# Fitting an antibody to the helical face of an MmcQ/YjbR protein

A phenylalanine stands out from one helix of our target, a hydrophobic ring with aspartates and glutamates for neighbours. The target is an MmcQ/YjbR family DNA-binding protein from Vibrionaceae, and the binder is an antibody Fv.

Target sequence: MCDEESRVIRNEYIDYLLAKPCCEDSFPFGPEAHVFKVFNKMFALIGYRNEQLSITLKAAPEDVTFLTEEFTSIERGYHMNKKHWITITPSSDITVSMIEAWIDDSYSLVTSKLTKLEKSQIKK

Starting binder: VH: QITLKESGPTLVKPTQTLTLTCTFSGFSFSRGGVKLSWIRQPPGKALEWLASIHSTDLKTYNPSLKSRLTVTKDTSKNQVVLTMTNMDPVDTATYYCARVGNFNLDYWGQGTLVTVSS VL: DIQMTQSPSSLSTSVGDRVTITCRASQDVDDYVAWYQQKPGKAPKLLIYDADTLQSGVASRFSGSGSGTDFTFTISSLQPEDVATYFCQQKFSYPSTFGQGTKLEIK

Here is the predicted structure of the unmutated complex.
Amino acid sequence: MCDEESRVIRNEYIDYLLAKPCCEDSFPFGPEAHVFKVFNKMFALIGYRNEQLSITLKAAPEDVTFLTEEFTSIERGYHMNKKHWITITPSSDITVSMIEAWIDDSYSLVTSKLTKLEKSQIKK
Amino acid sequence: QITLKESGPTLVKPTQTLTLTCTFSGFSFSRGGVKLSWIRQPPGKALEWLASIHSTDLKTYNPSLKSRLTVTKDTSKNQVVLTMTNMDPVDTATYYCARVGNFNLDYWGQGTLVTVSS
Amino acid sequence: DIQMTQSPSSLSTSVGDRVTITCRASQDVDDYVAWYQQKPGKAPKLLIYDADTLQSGVASRFSGSGSGTDFTFTISSLQPEDVATYFCQQKFSYPSTFGQGTKLEIK
């Protein structure tokens, strides 16, 4: 039950991330760090901390401040620029819908910095 | 074309609840990555952010006003609704809805002036 | 909350002049500052984001600079249609906050 539930939740996030236009995934730091990029810019990392699933996402600095103060299970990104990244350990007060919203925000933040040509390819 | 328009009462009595509707077009609110914000501007004063709602229903509120604000969406009508309780004359302002694009307020409605007086 | 203080509060100048408006944050906001134009009776319009990046479709006479606590907005050559109030906004810390505005008029 717990293993199946954990696997389903992890796979749901992976599927959501891979559905983003022009998303490419890789394991540049080994099998424990699943990295998701758009035009070679990282917007998500799925990994494990203390054997718990973790999701690291880019966020606007104001959102980093808000989320880390509002949710104890959200921390500033470990090994990342602490102003622009959060690490989420899913917990009972964080829904799948909320994590998907933050994935959308991370993707939008990263894609907002792309060239006009790159942005036009994402519209497809 | 992306457009947003605020509608609702222009006069409210003190203690009453204000309900404003933002009707938008030119983008889908049923898909991920879209937020709308409510911002107000008292006459001659600075803009003040009130609340935002994400297409996935995540909501954020200005902490100074959080107990008085509720934001909801109706994707079938392309609408976002702001409710603000216990109105006071200091809440007299023009109320705007705006889209968040590239984490900036890139498209704004024309605004609606709400006067709070007895 | 981070306060954004604009200077001057009002400015009257001539067509063709260079206009400079400043915004000071009460704390370091990196480069997360946006500038808006609000014409009389109209909604604000985004001009500049990330302190110095021009929004698509905005005239090149508008520019911005700065980081940390001190930010500058410039109109290189004032045009009649630039009569408006200009606002800065910090987007570094929750809640996001705006400057009080600078009213720009033509002599």

Heavy and light chain residues carry the prefixes H: and L:, target residues have none, and numbering is sequential along each chain. Each design adds a mutation to the reference, the best design so far, and is compared with it. Every structure and binding effect here comes from computation rather than experiment.

## Design 1: H:Lys35Asn

H:Lys35Asn is predicted to weaken binding greatly and is dropped. The CDR-H1 lysine only grazes Asp63, and the mutant cannot be placed reliably on the target. Losing a positive charge beside an acidic surface is a plausible cause.

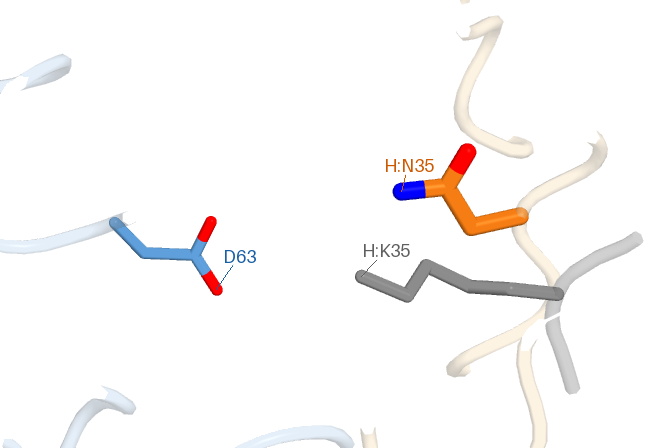
H:Lys35Asn beside Asp63, with the old side chain in gray, the new one in orange and target residues in blue. In every panel, a dashed line is a polar contact in that particular model; some don't hold up in repeat predictions, and the text doesn't count them.

## Design 2: L:Ser93Phe

With L:Ser93Phe, the modelled interface deteriorates, so serine stays. This CDR-L3 residue lightly touches Glu62. The mutant's pose is too uncertain to interpret, though a hydrophobic ring may be ill suited to such a polar spot.

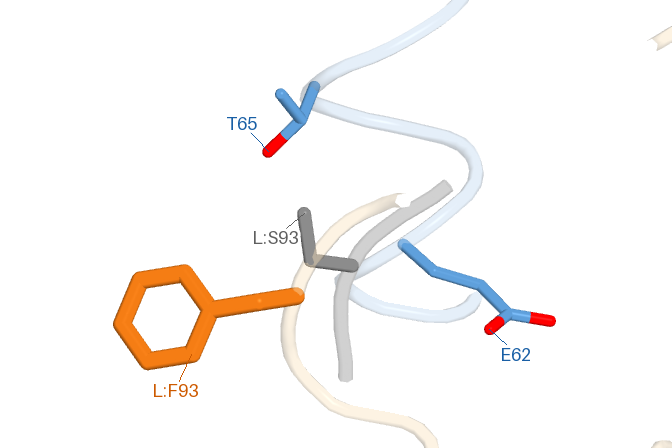
L:Ser93Phe with target residues Glu62 and Thr65.

## Design 3: L:Phe92Tyr

L:Phe92Tyr is predicted to be neutral, and the reference stands. Either ring rests against Pro61 and Lys83 while the backbone hydrogen-bonds to that of Glu62. The added hydroxyl appears to contribute little.

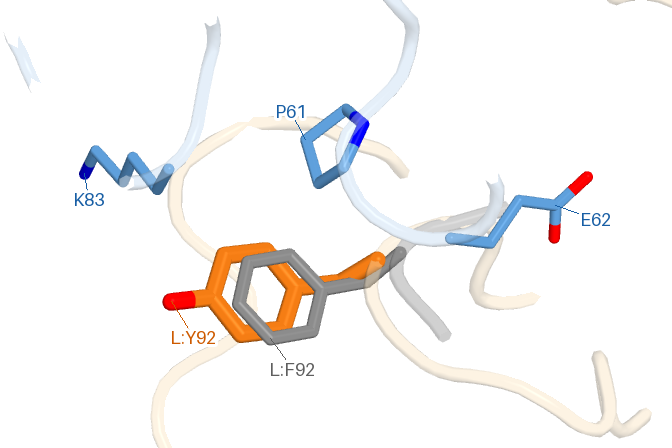
L:Phe92Tyr with Pro61, Glu62 and Lys83.

## Design 4: L:Ser93Arg

L:Ser93Arg leaves predicted binding about the same and is not kept. Where serine skims Glu62, arginine approaches the like-charged Arg76. Elsewhere, H:Arg31 gains packing and a hydrogen bond with Tyr16, and L:Lys91 meets Glu62, perhaps offsetting the repulsion.

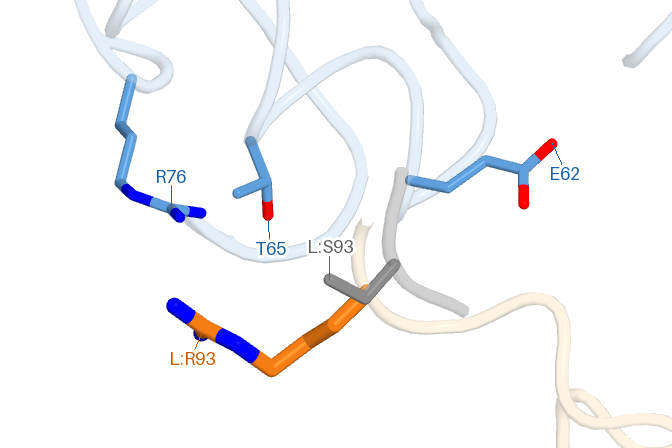
L:Ser93Arg with Glu62, Thr65 and Arg76.

## Design 5: H:Asn102His

H:Asn102His is expected to bind about as well as the reference, which stays. In CDR-H3, histidine retains asparagine's contact with Ser112, packs against Ser108 and hydrogen-bonds to its backbone. The new bond may merely repay the cost of displacing water.

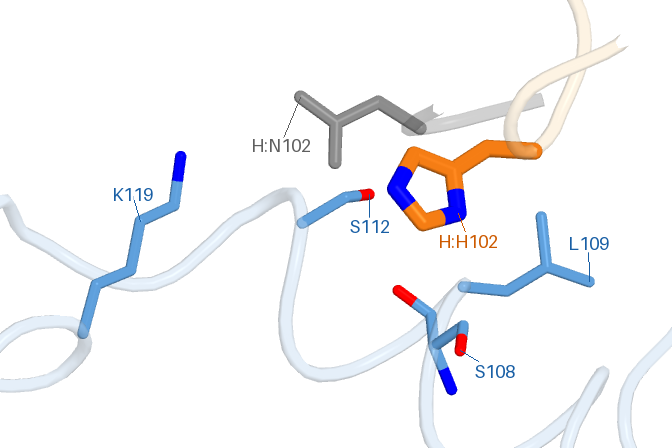
H:Asn102His with Ser108, Leu109, Ser112 and Lys119.

## Design 6: H:Thr56Leu

The prediction for H:Thr56Leu is neutral, so threonine remains. Leucine settles against Ser97 and Ala101, which the CDR-H2 threonine hardly reaches. L:Tyr94 also gains packing with Thr65, but H:Asn102 leaves Ser112, and the changes seem to balance.

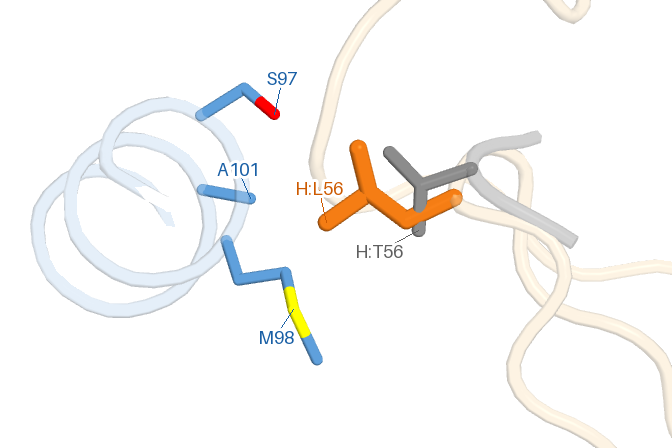
H:Thr56Leu near Ser97, Met98 and Ala101, with the old binder laid onto the new pose.

## Design 7: L:Tyr32Ala

L:Tyr32Ala makes little difference to predicted binding and is set aside. The CDR-L1 tyrosine lies against Pro61 and His84 and hydrogen-bonds to the latter, whereas alanine just brushes Pro61. A new backbone hydrogen bond between L:Tyr94 and Thr65 may compensate.

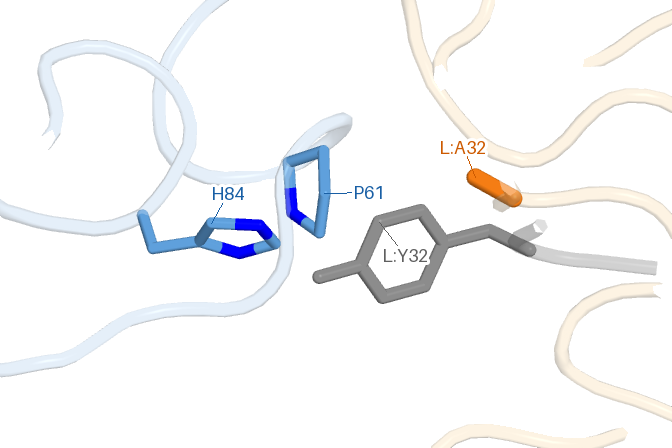
L:Tyr32Ala with Pro61 and His84.

## Design 8: H:Thr60Met

With H:Thr60Met, the modelled interface improves, and this becomes the reference. Both side chains contact Phe66 from CDR-H2, but the longer, flexible, nonpolar methionine probably fits the ring better.

Other contacts shift too. L:Asp30 gains packing with Lys83 and L:Tyr94 a backbone hydrogen bond to Thr65, while H:Asn102 loses its packing with Ser112, as does H:Phe103 with Asp105.

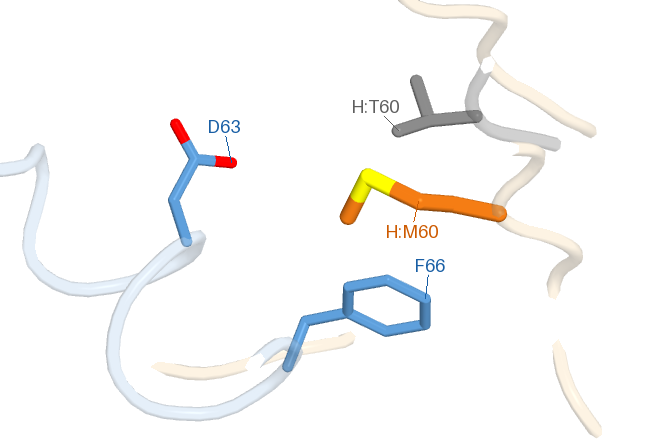
H:Thr60Met with Asp63 and Phe66.

## Design 9: L:Ser93Asn

L:Ser93Asn is predicted to be neutral and is not carried forward. Serine only skims Glu62 and Thr65, while asparagine hydrogen-bonds to Thr65. H:Phe103 returns to Asp105, but L:Tyr94 loses its own bond to Thr65, suggesting an even trade.

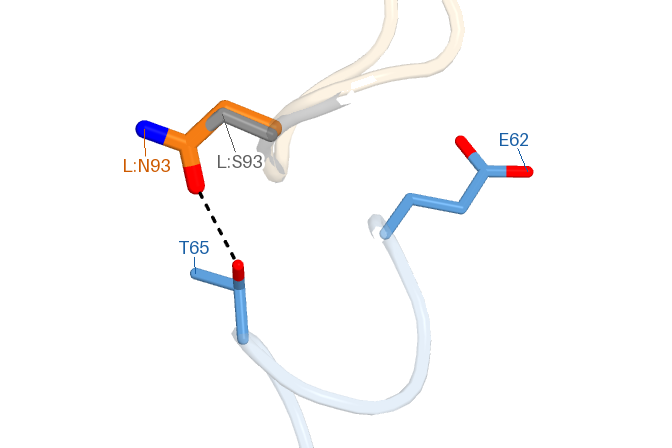
L:Ser93Asn with Glu62 and Thr65.

## Design 10: L:Asp30Glu

L:Asp30Glu is expected to give a much stronger binder and becomes the new reference. The CDR-L1 aspartate packs against Lys83 and forms a salt bridge with it. Glutamate, one methylene longer, hydrogen-bonds to His84 instead.

H:Phe103 regains Asp105, while the H:Gly33 backbone bond to Asp105 and the L:Asp50 salt bridge to Lys113 disappear. Extra reach may help, but these contacts do not explain so large a gain.

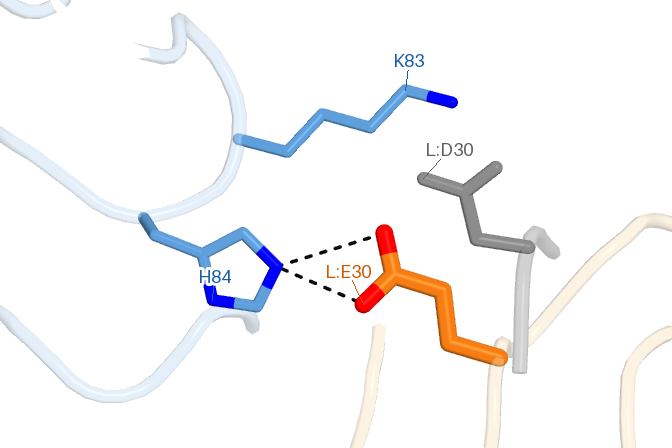
L:Asp30Glu with Lys83 and His84.

## Design 11: H:Lys35Arg

Predicted binding holds steady with H:Lys35Arg, so lysine stays. In the current reference, lysine forms a salt bridge with Asp63, and arginine bridges to both Asp63 and Asp105. Positive charge seems to matter more here than an extra partner.

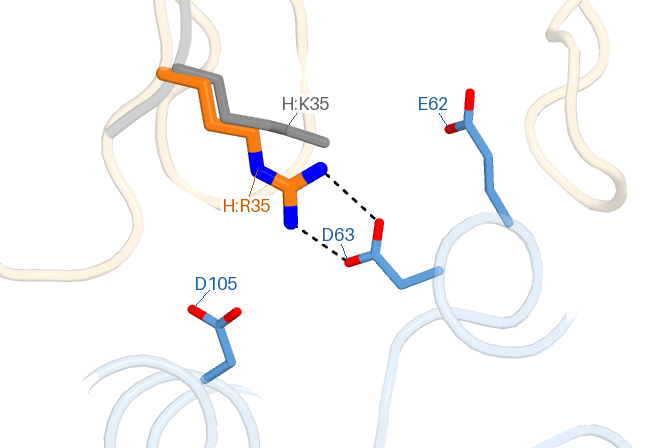
H:Lys35Arg with Glu62, Asp63 and Asp105.

## Design 12: H:Lys59Met

H:Lys59Met is predicted to be deleterious and is discarded. Both residues make only glancing contact with Phe66. Elsewhere, H:Phe103 gains packing with Ser108 and L:Asp50 recovers its salt bridge to Lys113, so the contacts leave the decline unexplained.

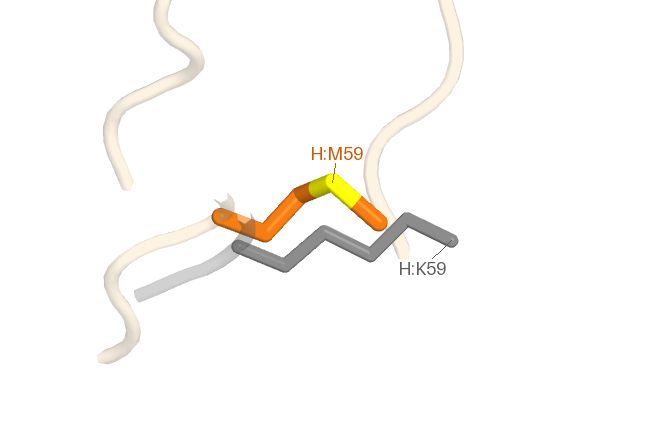
H:Lys59Met, with no target residue close enough to be drawn.

## Design 13: L:Tyr94Gly

With L:Tyr94Gly, the modelled interface deteriorates sharply, and tyrosine is retained. It covers Thr65 and Phe66 and makes a backbone hydrogen bond to Thr65, whereas glycine scarcely touches Glu62 and Thr65.

Removing the ring probably uncovers Phe66 and may loosen CDR-L3. New contacts from H:Arg31 to Glu100, H:His54 to Asp105 and H:Phe103 to Ser108 do not make up the loss.

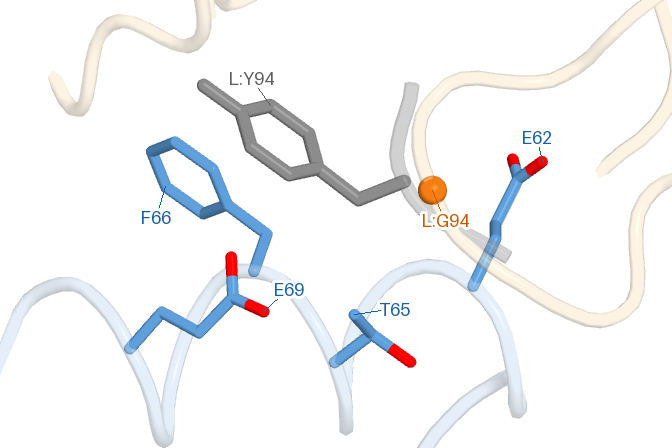
L:Tyr94Gly with Glu62, Thr65, Phe66 and Glu69.

## Design 14: H:His54Trp

H:His54Trp is predicted to strengthen binding and joins the reference. By this stage the CDR-H2 histidine only brushes Ala101. Tryptophan lies against Asp63, and its larger ring likely fills space that histidine leaves open.

H:Gly33 also recovers its backbone hydrogen bond to Asp105 and H:Phe103 reaches Ser108, although H:Lys66 loses a salt bridge with Glu70.

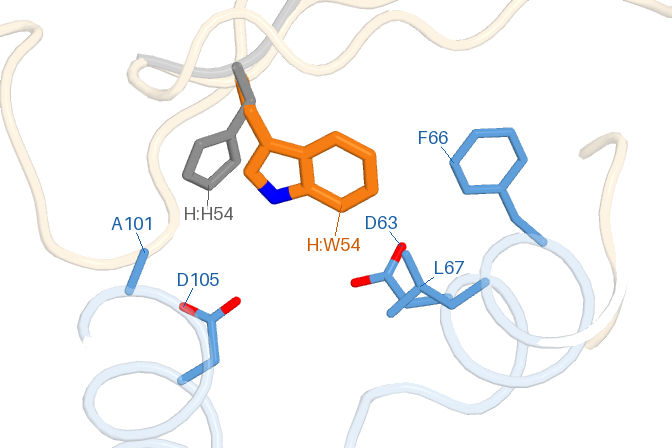
H:His54Trp with Asp63, Phe66, Leu67, Ala101 and Asp105.

## Design 15: L:Asp50Pro

L:Asp50Pro has essentially no effect on predicted binding and is not adopted. The CDR-L2 aspartate pairs with Lys113 again in this reference, while proline finds no consistent partner. A new salt bridge between L:Lys91 and Glu62 may cover the loss.

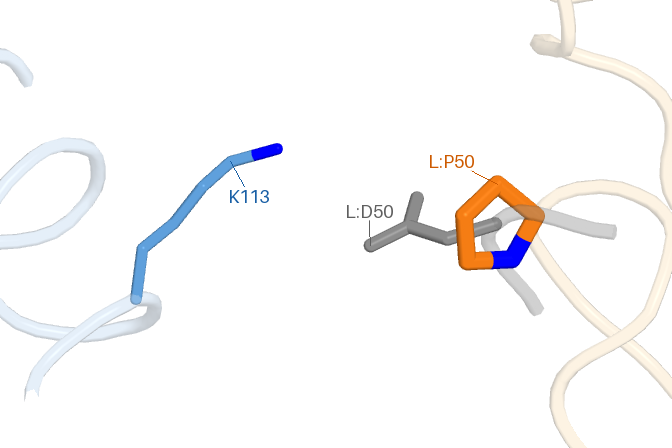
L:Asp50Pro with Lys113.

## Design 16: H:Met60Thr

H:Met60Thr, which restores the starting residue, is expected to give a weaker binder, so methionine stays. Both still contact Phe66. The result agrees with design 8 and suggests that the quality of the fit against this ring matters.

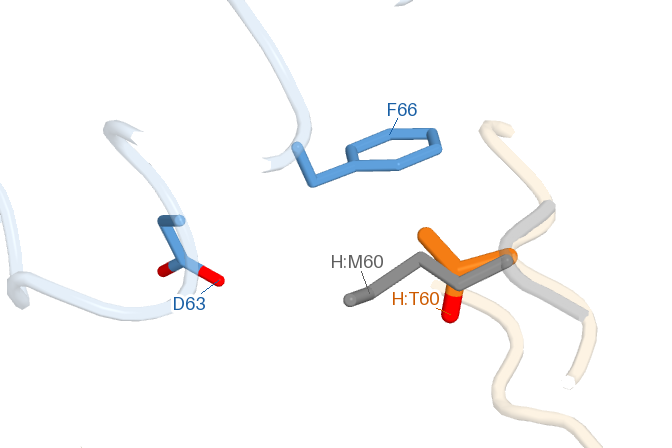
H:Met60Thr with Asp63 and Phe66.

## Design 17: H:Gly32Lys

H:Gly32Lys is predicted to be neutral, leaving the reference unchanged. The CDR-H1 glycine grazes Asp104 and Asp105. Lysine only skims Asp104, and H:Gly33 loses its backbone bond to Asp105. Simply placing a positive charge near acidic residues is apparently not enough.

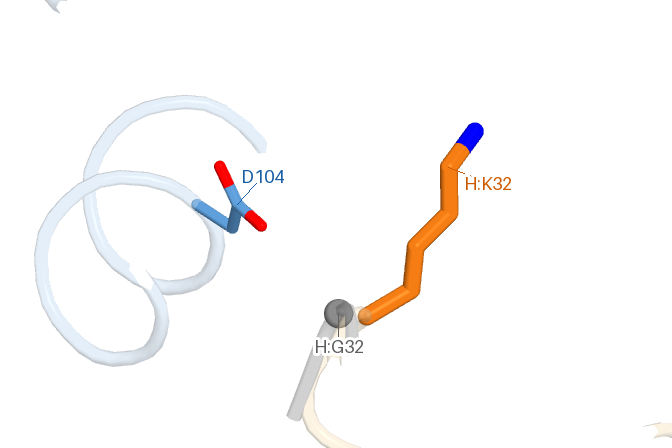
H:Gly32Lys with Asp104.

## The final design: H:His54Trp + H:Thr60Met + L:Asp30Glu

Design 14 is the best of the series and is expected to be a much stronger binder than the start.

Final binder: VH: QITLKESGPTLVKPTQTLTLTCTFSGFSFSRGGVKLSWIRQPPGKALEWLASIWSTDLKMYNPSLKSRLTVTKDTSKNQVVLTMTNMDPVDTATYYCARVGNFNLDYWGQGTLVTVSS VL: DIQMTQSPSSLSTSVGDRVTITCRASQDVEDYVAWYQQKPGKAPKLLIYDADTLQSGVASRFSGSGSGTDFTFTISSLQPEDVATYFCQQKFSYPSTFGQGTKLEIK

Its interface is modelled with confidence. H:Leu58, H:Met60 and L:Tyr94 gather around Phe66, with H:Leu58 also touching Phe71. H:Lys35 and H:Trp54 meet Asp63, while H:Phe103 lies across Asp105, Ser108 and Leu109. L:Glu30, L:Tyr32 and L:Phe92 cover the patch formed by Pro61, Lys83 and His84.

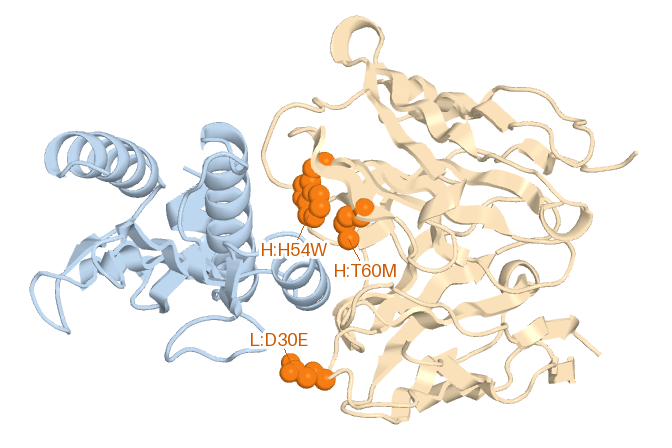
The final complex, with the target in pale blue, the binder in pale orange and the side chains of H:His54Trp + H:Thr60Met + L:Asp30Glu as orange spheres.

## What this target wants

The predictions favor substantial nonpolar packing around Phe66, with methionine at H:60 and tyrosine at L:94. Beside Asp63, they favor a positive charge at H:35, either lysine or arginine, and the large ring of tryptophan at H:54. Near His84, they strongly prefer glutamate to aspartate at L:30. Either phenylalanine or tyrosine serves at L:92.

Extra contacts at H:56 and H:102 bring no predicted gain, and L:32 and L:50 each tolerate losing theirs. The changes to avoid are asparagine at H:35 and glycine at L:94 above all, followed by threonine at H:60, methionine at H:59 and phenylalanine at L:93, where polar side chains are accepted.